Nanobody design against a polymerase beta nucleotidyltransferase domain-containing protein

The target was a polymerase beta nucleotidyltransferase domain-containing protein from unclassified Candidatus Margulisiibacteriota.

Target sequence, possibly a single domain of the protein: MTRQQYLEIIKNKIKKYNVLSVYIFGSYAKGTDQENSDIDLLMILDDDQQTEQVVNALSIELFPREYPIDILAYTRNQIKSKLKWNTFFQSIKKEGILIYGQDVIRVD

Starting nanobody, numbered sequentially rather than by an antibody scheme: QVQLVESGGGLVQAGGSLRLSCAASGFTSGILIMAWYRQAPGKEREWVAAITYLVGEIKYADSVKGRFTISRDNAKNTVYLQMNSLKPEDTAVYYCYVESGRSYWGQGTQVTVSA

The two are predicted to dock like this:
């Protein structure tokens, strides 16, 4: 299975969690992923959702892994401060690829 | 130093039971998944059961559903596999697997099920 085919599977499984948005970041988003096969995901949830529960449910649903996956999850309120002050999240804002939902990190 | 220490393997007759344990230590980042894989001689390593660390969501391979039970004790960072109604085809080296940013593997414990 190719990484692109695997991403389509992930996109379909994300739908049932009703999260606000999901981005790919890291080397794949930058086009430099030949050295690192990881799929790096940032999930943005509504403020009333439980990030740990959603991450755990998605993570077990995607087990076993076809490719290594790293999942970061934050509510809209939690990510707001990080986007303002944290250079790591600012790089995701600049270079992240939206794969599901609304673009909530580039809305000012 | 990350360490995964399996125990509980051995020789058992078909229809019998074994309980495997894996004690995880040295993790500085959060554990996401704890799991068991197995590898029979000449076969590819295959997953058996997985459990998420915090919430306890569980998944089983079809070949073991209803016979094996995965559980964990987060206070001890230990994952268990209760194996009941064992069959000769369950004979394999069983590996502990932990996902915490990276994948970590134990050295394995031999399970042998005699007819």
């Amino acid at each position: 299975m190719t990484r692109q085919q695997y991403l389509e599977i992930i996109k379909n499984k994300i739908k049932k969690y009703n999260v606000l948005s999901v981005y790919i970041f890291g080397s794949y988003a930058k086009g430099t992923d030949q050295e690192n096969s990881d799929i790096d995901l940032l999930m943005i949830l509504d403020d009333d959702q439980q990030t740990e529960q959603v991450v755990n449910a998605l993570s077990i649903e995607l087990f076993p892994r076809e490719y290594p996956i790293d999942i970061l999850a934050y509510t809209r309120n939690q990510i707001k401060s990080k986007l303002k002050w944290n250079t790591f999240f600012q790089s995701i804002k600049k270079e992240g690829i939206l794969i599901y939902g609304q673009d909530v990190i580039r809305v000012d | 130093q990350v360490q995964l220490v399996e125990s509980g393997g051995g020789l058992v007759q078909a229809g019998g039971s074994l309980r495997l344990s894996c004690a995880a230590s040295g993790f500085t980042s959060g554990i996401l998944i704890m799991a068991w894989y197995r590898q029979a001689p000449g076969k590819e390593r295959e997953w058996v059961a997985a459990i998420t660390y915090l919430v306890g969501e569980i998944k089983y391979a079809d070949s073991v559903k209803g016979r094996f039970t995965i559980s964990r004790d987060n206070a001890k960072n230990t994952v268990y596999l209760q194996m009941n109604s064992l069959k000769p085809e369950d004979t394999a080296v069983y590996y502990c697997y932990v996902e915490s940013g990276r994948s970590y593997w134990g050295q394995g414990t031999q399970v042998t099920v005699s007819a």

All structures and outcomes here were computed rather than measured, and real binding may differ.

Step 1. T52D, in CDR2 of the starting design, was predicted to weaken binding severely. The binder's Thr52 had hydrogen-bonded to target Asn56 and rested against both Asn56 and Ile60. With aspartate there, the complex could not be modelled reliably. A carboxylate is costly to strip of water, and it probably made a poor neighbor for the hydrophobic Ile60. The starting design remained the parent.

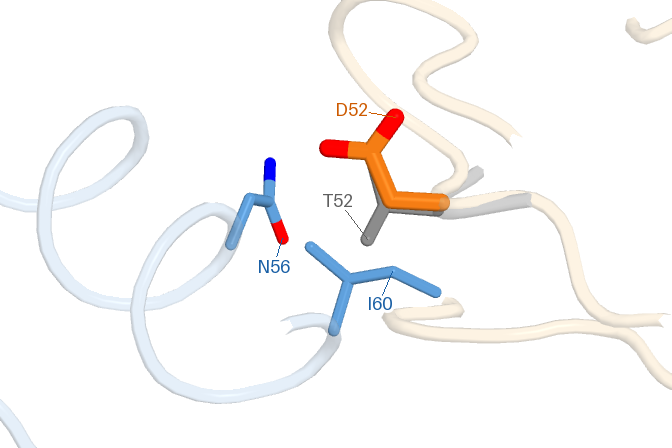
T52D beside target Asn56 and Ile60, with the old side chain in gray, the new one in orange and target residues in blue. Each close-up shows one of several predicted models, with close polar atoms joined by dashes; the text counts only contacts that most of the models share.

Step 2. K59G, also in CDR2, scored below the parent. The binder's Lys59 had lain against target Ile60 and formed a hydrogen bond to the backbone of target Phe63. Glycine has no side chain to do either job, which may explain why the variant had no dependable placement on the target. Lysine was kept.

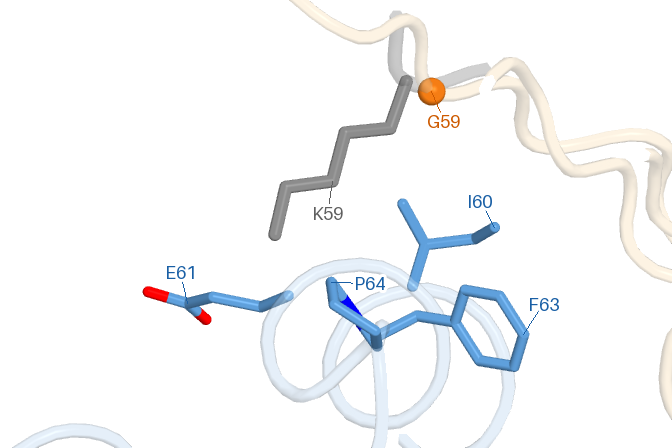
K59G with target Ile60, Glu61, Phe63 and Pro64.

Step 3. L54H was predicted to be neutral. Leu54, in the binder's CDR2, had leaned on Glu52 in a target helix. Histidine preserved that contact and added a hydrogen bond to the same glutamate. The bond brought no evident gain, perhaps because it only replaced bonds that both groups could make with water. The parent was unchanged.

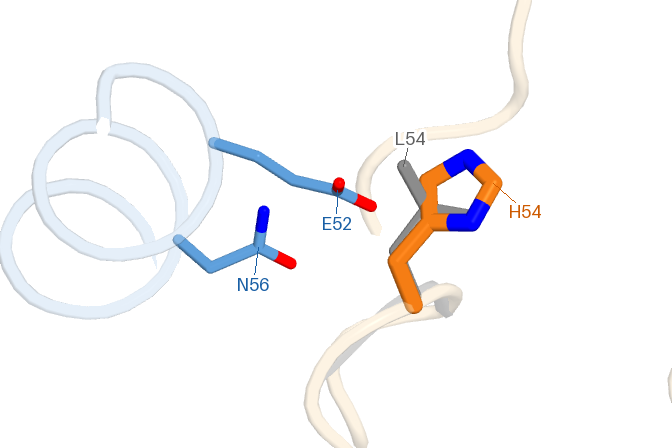
L54H near target Glu52 and Asn56.

Step 4. T52E ranked lower than the parent. Like the threonine it replaced, the binder's new glutamate hydrogen-bonded to target Asn56 and touched Asn56 and Ile60. Its neighbors changed, however: binder Val55 lost its contacts with target Gln53 and Asn56, while binder Leu54 came against Asn56. The longer side chain seemed to unsettle the loop, and the results for both acids suggested that a negative charge suited this spot poorly. Threonine stayed.

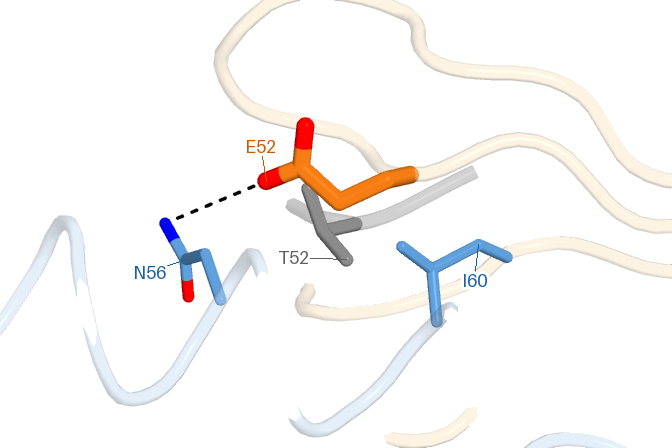
T52E alongside target Asn56 and Ile60.

Step 5. K59M was computed to be strongly unfavorable and was discarded. No trustworthy binding mode emerged. Methionine resembles the hydrocarbon stem of lysine and could in principle still cover target Ile60, but it has no amino group to offer the backbone of target Phe63. Taken with the glycine result, this suggested that the lysine's charged tip mattered.

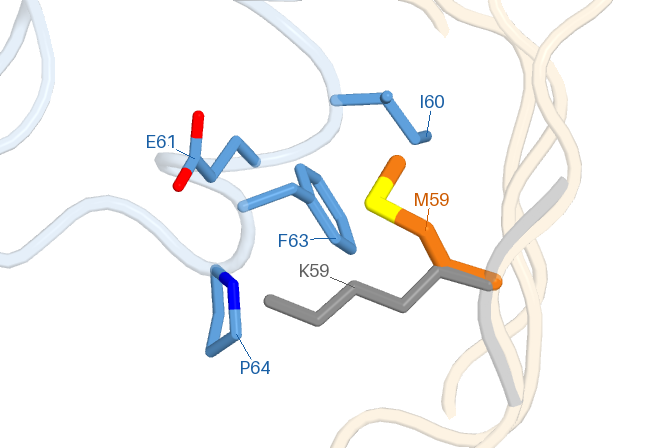
K59M overlaid on the parent's pose, with target Ile60, Glu61, Phe63 and Pro64.

Step 6. Y97I, in CDR3, scored far below the parent and was dropped. Tyr97 had sat against target Phe63, as had the binder's Ile33, Ala35, Tyr37, Trp47 and Ala50. With isoleucine, the model could not place the nanobody with any certainty. Hydrophobicity alone was apparently insufficient, and a short, branched side chain probably could not replace the broad face of a ring.

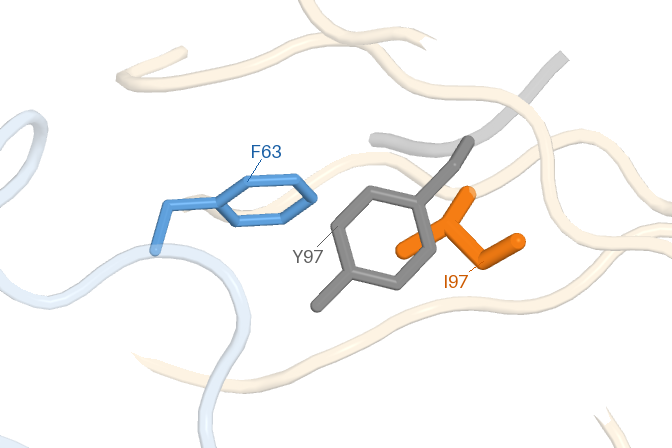
Y97I next to target Phe63.

Step 7. K59S was predicted to be highly deleterious, so lysine was again retained. The position of the binder on the target became uncertain. Serine can donate a hydrogen bond, but it is probably too short to span target Ile60 and reach the Phe63 backbone. All three replacements lacked lysine's combination of length and positive charge, although the contacts did not explain why glycine cost the least.

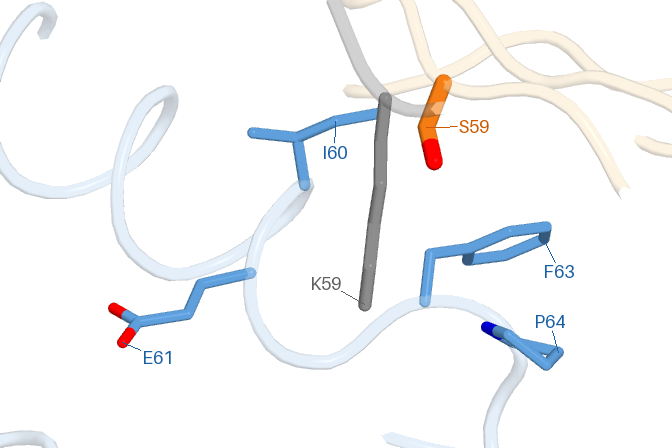
K59S shown with target Ile60, Glu61, Phe63 and Pro64.

Step 8. A50I, in CDR2, ranked much lower than the parent and was not kept. The methyl group of the binder's Ala50 had touched target Phe63, and the variant yielded no convincing complex. Isoleucine matches a phenyl ring chemically, so size was the likelier problem: its extra carbons may have filled the space that Phe63 needed.

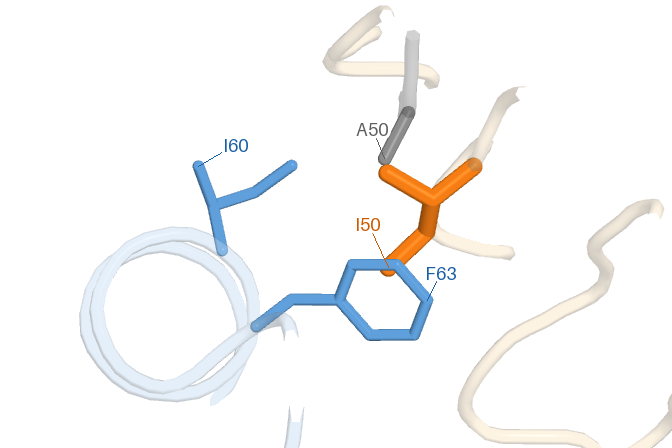
A50I near target Ile60 and Phe63.

Step 9. Y97E was predicted to weaken binding greatly, and the parent stood. Glutamate removed the binder ring that had lain against target Phe63, and no reliable docking remained. Besides giving up aromatic surface, the mutation presumably brought a charge into a largely nonpolar pocket.

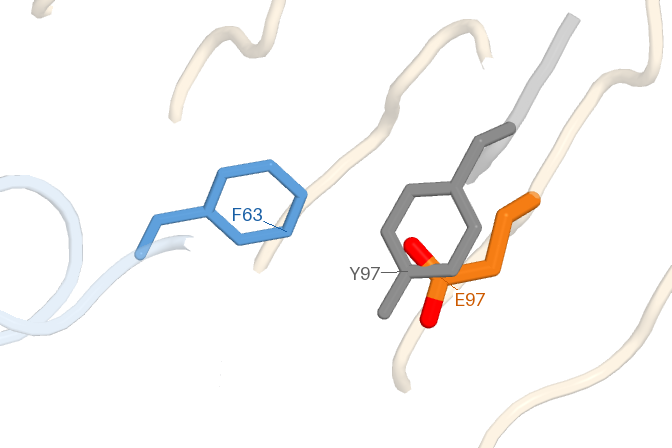
Y97E beside target Phe63.

Step 10. Y97Q also scored far below the parent and was set aside. Glutamine is about the size of glutamate but uncharged, and it too left the arrangement of the complex unresolved. Charge alone therefore seemed unable to account for the losses at binder position 97. The missing ring against target Phe63 was the common feature.

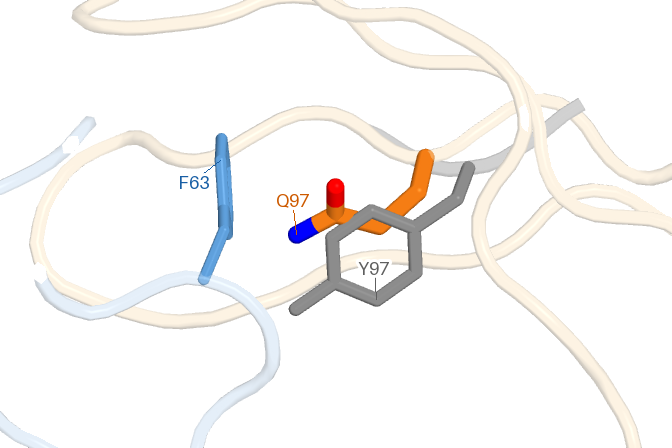
Y97Q with target Phe63.

Step 11. Y97D was computed to be very unfavorable. Short and charged, aspartate offered little of the surface that the binder's tyrosine had presented to target Phe63, and again the model found no credible complex. Aliphatic, amide and acidic side chains had now fared similarly, pointing to a need for an aromatic one. The starting design was still the parent.

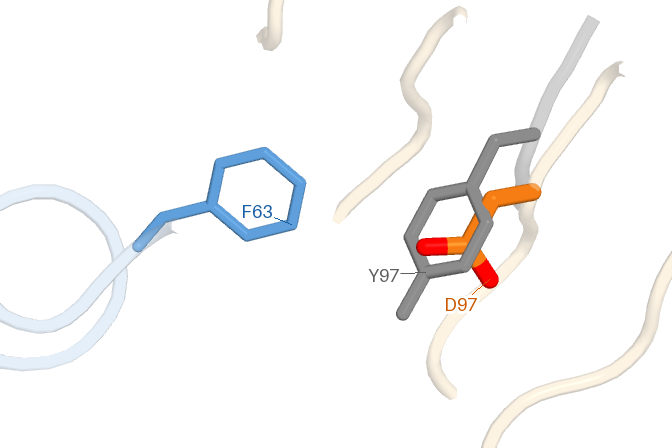
Y97D and target Phe63.

Step 12. E57L, in CDR2, was predicted to strengthen binding. The binder's Glu57 had touched only Ile60 on the target, whereas leucine lay against target Asn56, Ala57 and Ile60. These residues span about one turn of a helix and present a mostly nonpolar patch with no positive charge for a glutamate to pair with. Leucine likely helped by covering more of that patch and by taking a charge away from it. This variant became the parent.

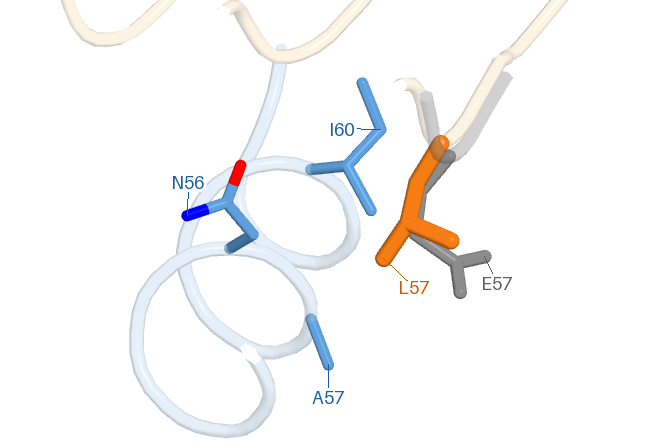
E57L with target Asn56, Ala57 and Ile60.

Step 13. S100A, in CDR3, ranked level with the new parent. Neither serine nor alanine at binder position 100 made a persistent contact with the target, so the hydroxyl apparently contributed little to the interface. The mutation was not carried forward.

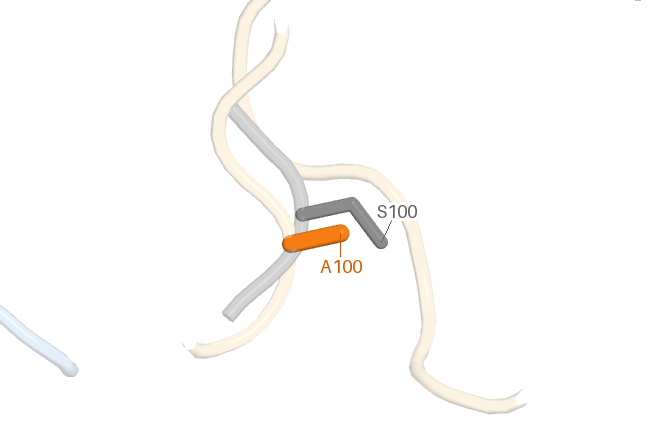
S100A, with no target residue close enough to be drawn.

Step 14. I33L, in CDR1, was predicted to leave binding about the same. The binder's Ile33 had touched target Ser59 and Phe63. Leucine kept the Phe63 contact and lost the one with Ser59, while binder Glu99 gained packing against target Arg65. These changes may have offset each other, or both may have been minor. Either isomer seemed able to line the pocket around Phe63, and isoleucine was retained.

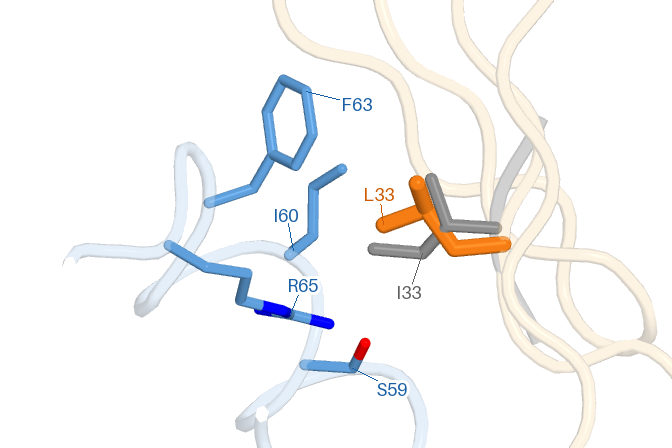
I33L among target Ser59, Ile60, Phe63 and Arg65.

Step 15. E99W, in CDR3, was predicted to be severely deleterious and was rejected. The binder's Glu99 had formed a salt bridge with Arg65 in a target loop. Tryptophan can stack against arginine, but here no well-defined complex was obtained. Loss of the charge pair was a likely cause, though the bulk of the indole ring may also have contributed.

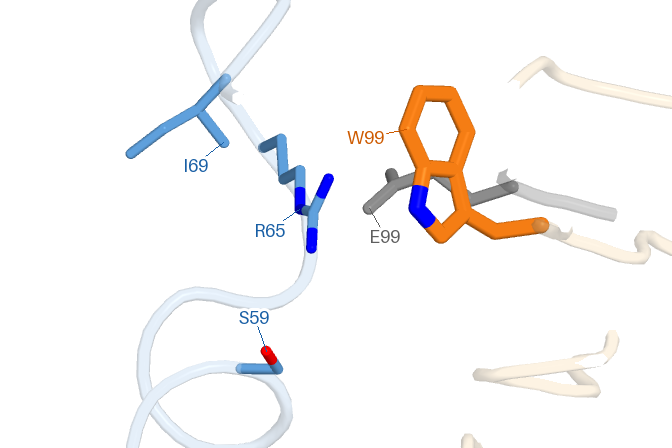
E99W with target Ser59, Arg65 and Ile69.

Step 16. I51V, in CDR2, scored about the same as the parent. The binder's Ile51 had only grazed target Ile60, and valine did likewise. Removing one carbon from a residue so marginal to the interface appeared to matter little, and the parent kept its isoleucine.

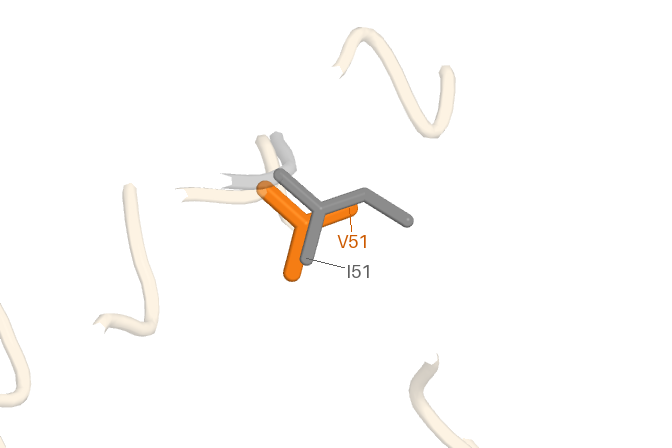
I51V, with no target residue near enough to appear.

Step 17. Y97F was computed to be neutral. Phenylalanine at binder position 97 lay against target Phe63 just as tyrosine had. Set beside the large predicted losses with isoleucine, glutamate, glutamine and aspartate, this indicated that the ring was the useful part and the hydroxyl was dispensable. Tyrosine stayed in the parent.

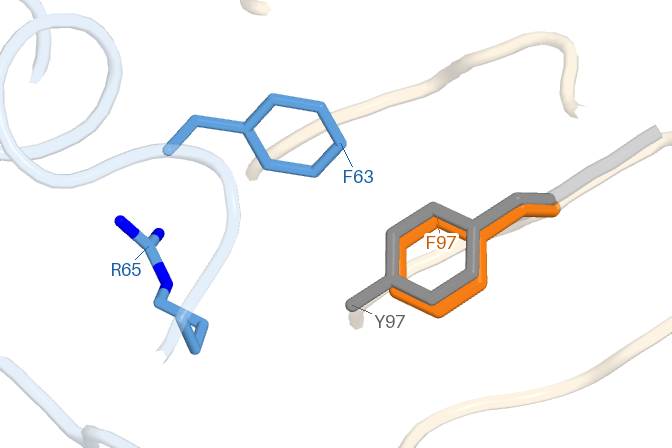
Y97F near target Phe63 and Arg65.

Step 18. L54P, in CDR2, was predicted to be beneficial. Proline rested on target Glu52, as leucine had. The differences lay elsewhere: binder Tyr53 gained a backbone hydrogen bond to target Asn56, and binder Glu99 gained packing against target Arg65. Proline restricts the backbone and may have held CDR2 in a shape suited to Asn56. That reading fitted the neutral histidine result, in which only the side-chain contact had changed. The mutation was kept.

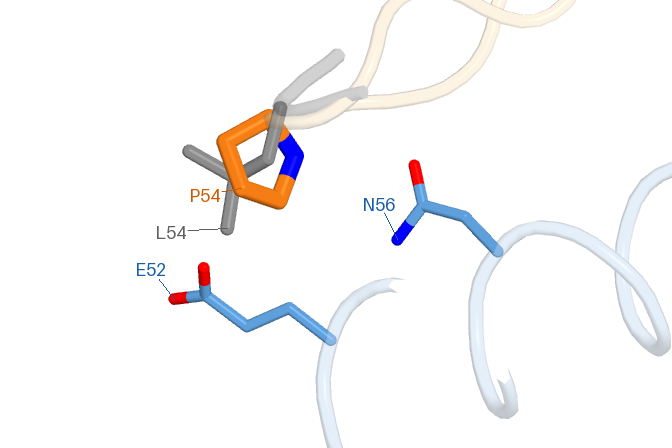
L54P beside target Glu52 and Asn56.

The best design was L54P/E57L, which ranked far higher than the starting nanobody. Its interface was predicted with moderate confidence.

Final nanobody: QVQLVESGGGLVQAGGSLRLSCAASGFTSGILIMAWYRQAPGKEREWVAAITYPVGLIKYADSVKGRFTISRDNAKNTVYLQMNSLKPEDTAVYYCYVESGRSYWGQGTQVTVSA

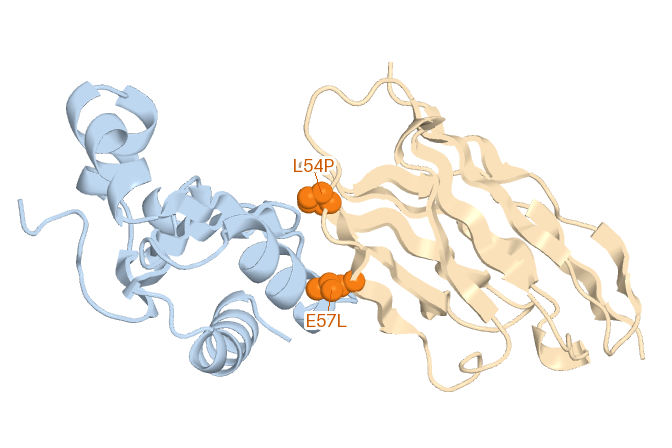
The final complex, with the target in pale blue, the binder in pale orange and the side chains that differ from the start as orange spheres.

The predictions favored a binder that enclosed target Phe63 in a hydrophobic pocket, formed here by Ile33, Ala35, Tyr37, Trp47, Ala50 and Tyr97, with Trp47 also meeting target Pro64. Binder position 97 called for an aromatic ring, either tyrosine or phenylalanine. Position 50 did much better with the small alanine than with isoleucine, while position 33 accepted isoleucine or leucine.

Along the target helix from Glu52 to Ile60, the predictions favored nonpolar cover with a few well-placed hydrogen bonds. Binder Leu57 covered target Asn56, Ala57 and Ile60, and binder Pro54 sat on target Glu52, probably stiffening its loop. In the final model, target Asn56 was hydrogen-bonded by the binder's small, uncharged Thr52 and through backbone bonds with Tyr53 and Val55. Two charged binder residues were best preserved: Lys59, which lay on target Ile60 and bonded to the backbones of Ile60 and Phe63, and Glu99, which paired with target Arg65.

The changes to avoid, according to the predictions, were an acid at binder position 52, added bulk at 50, loss of the ring at 97, and replacement of Lys59 or Glu99 with the uncharged residues tried. Conservative changes at the peripheral positions 51 and 100 offered no predicted gain.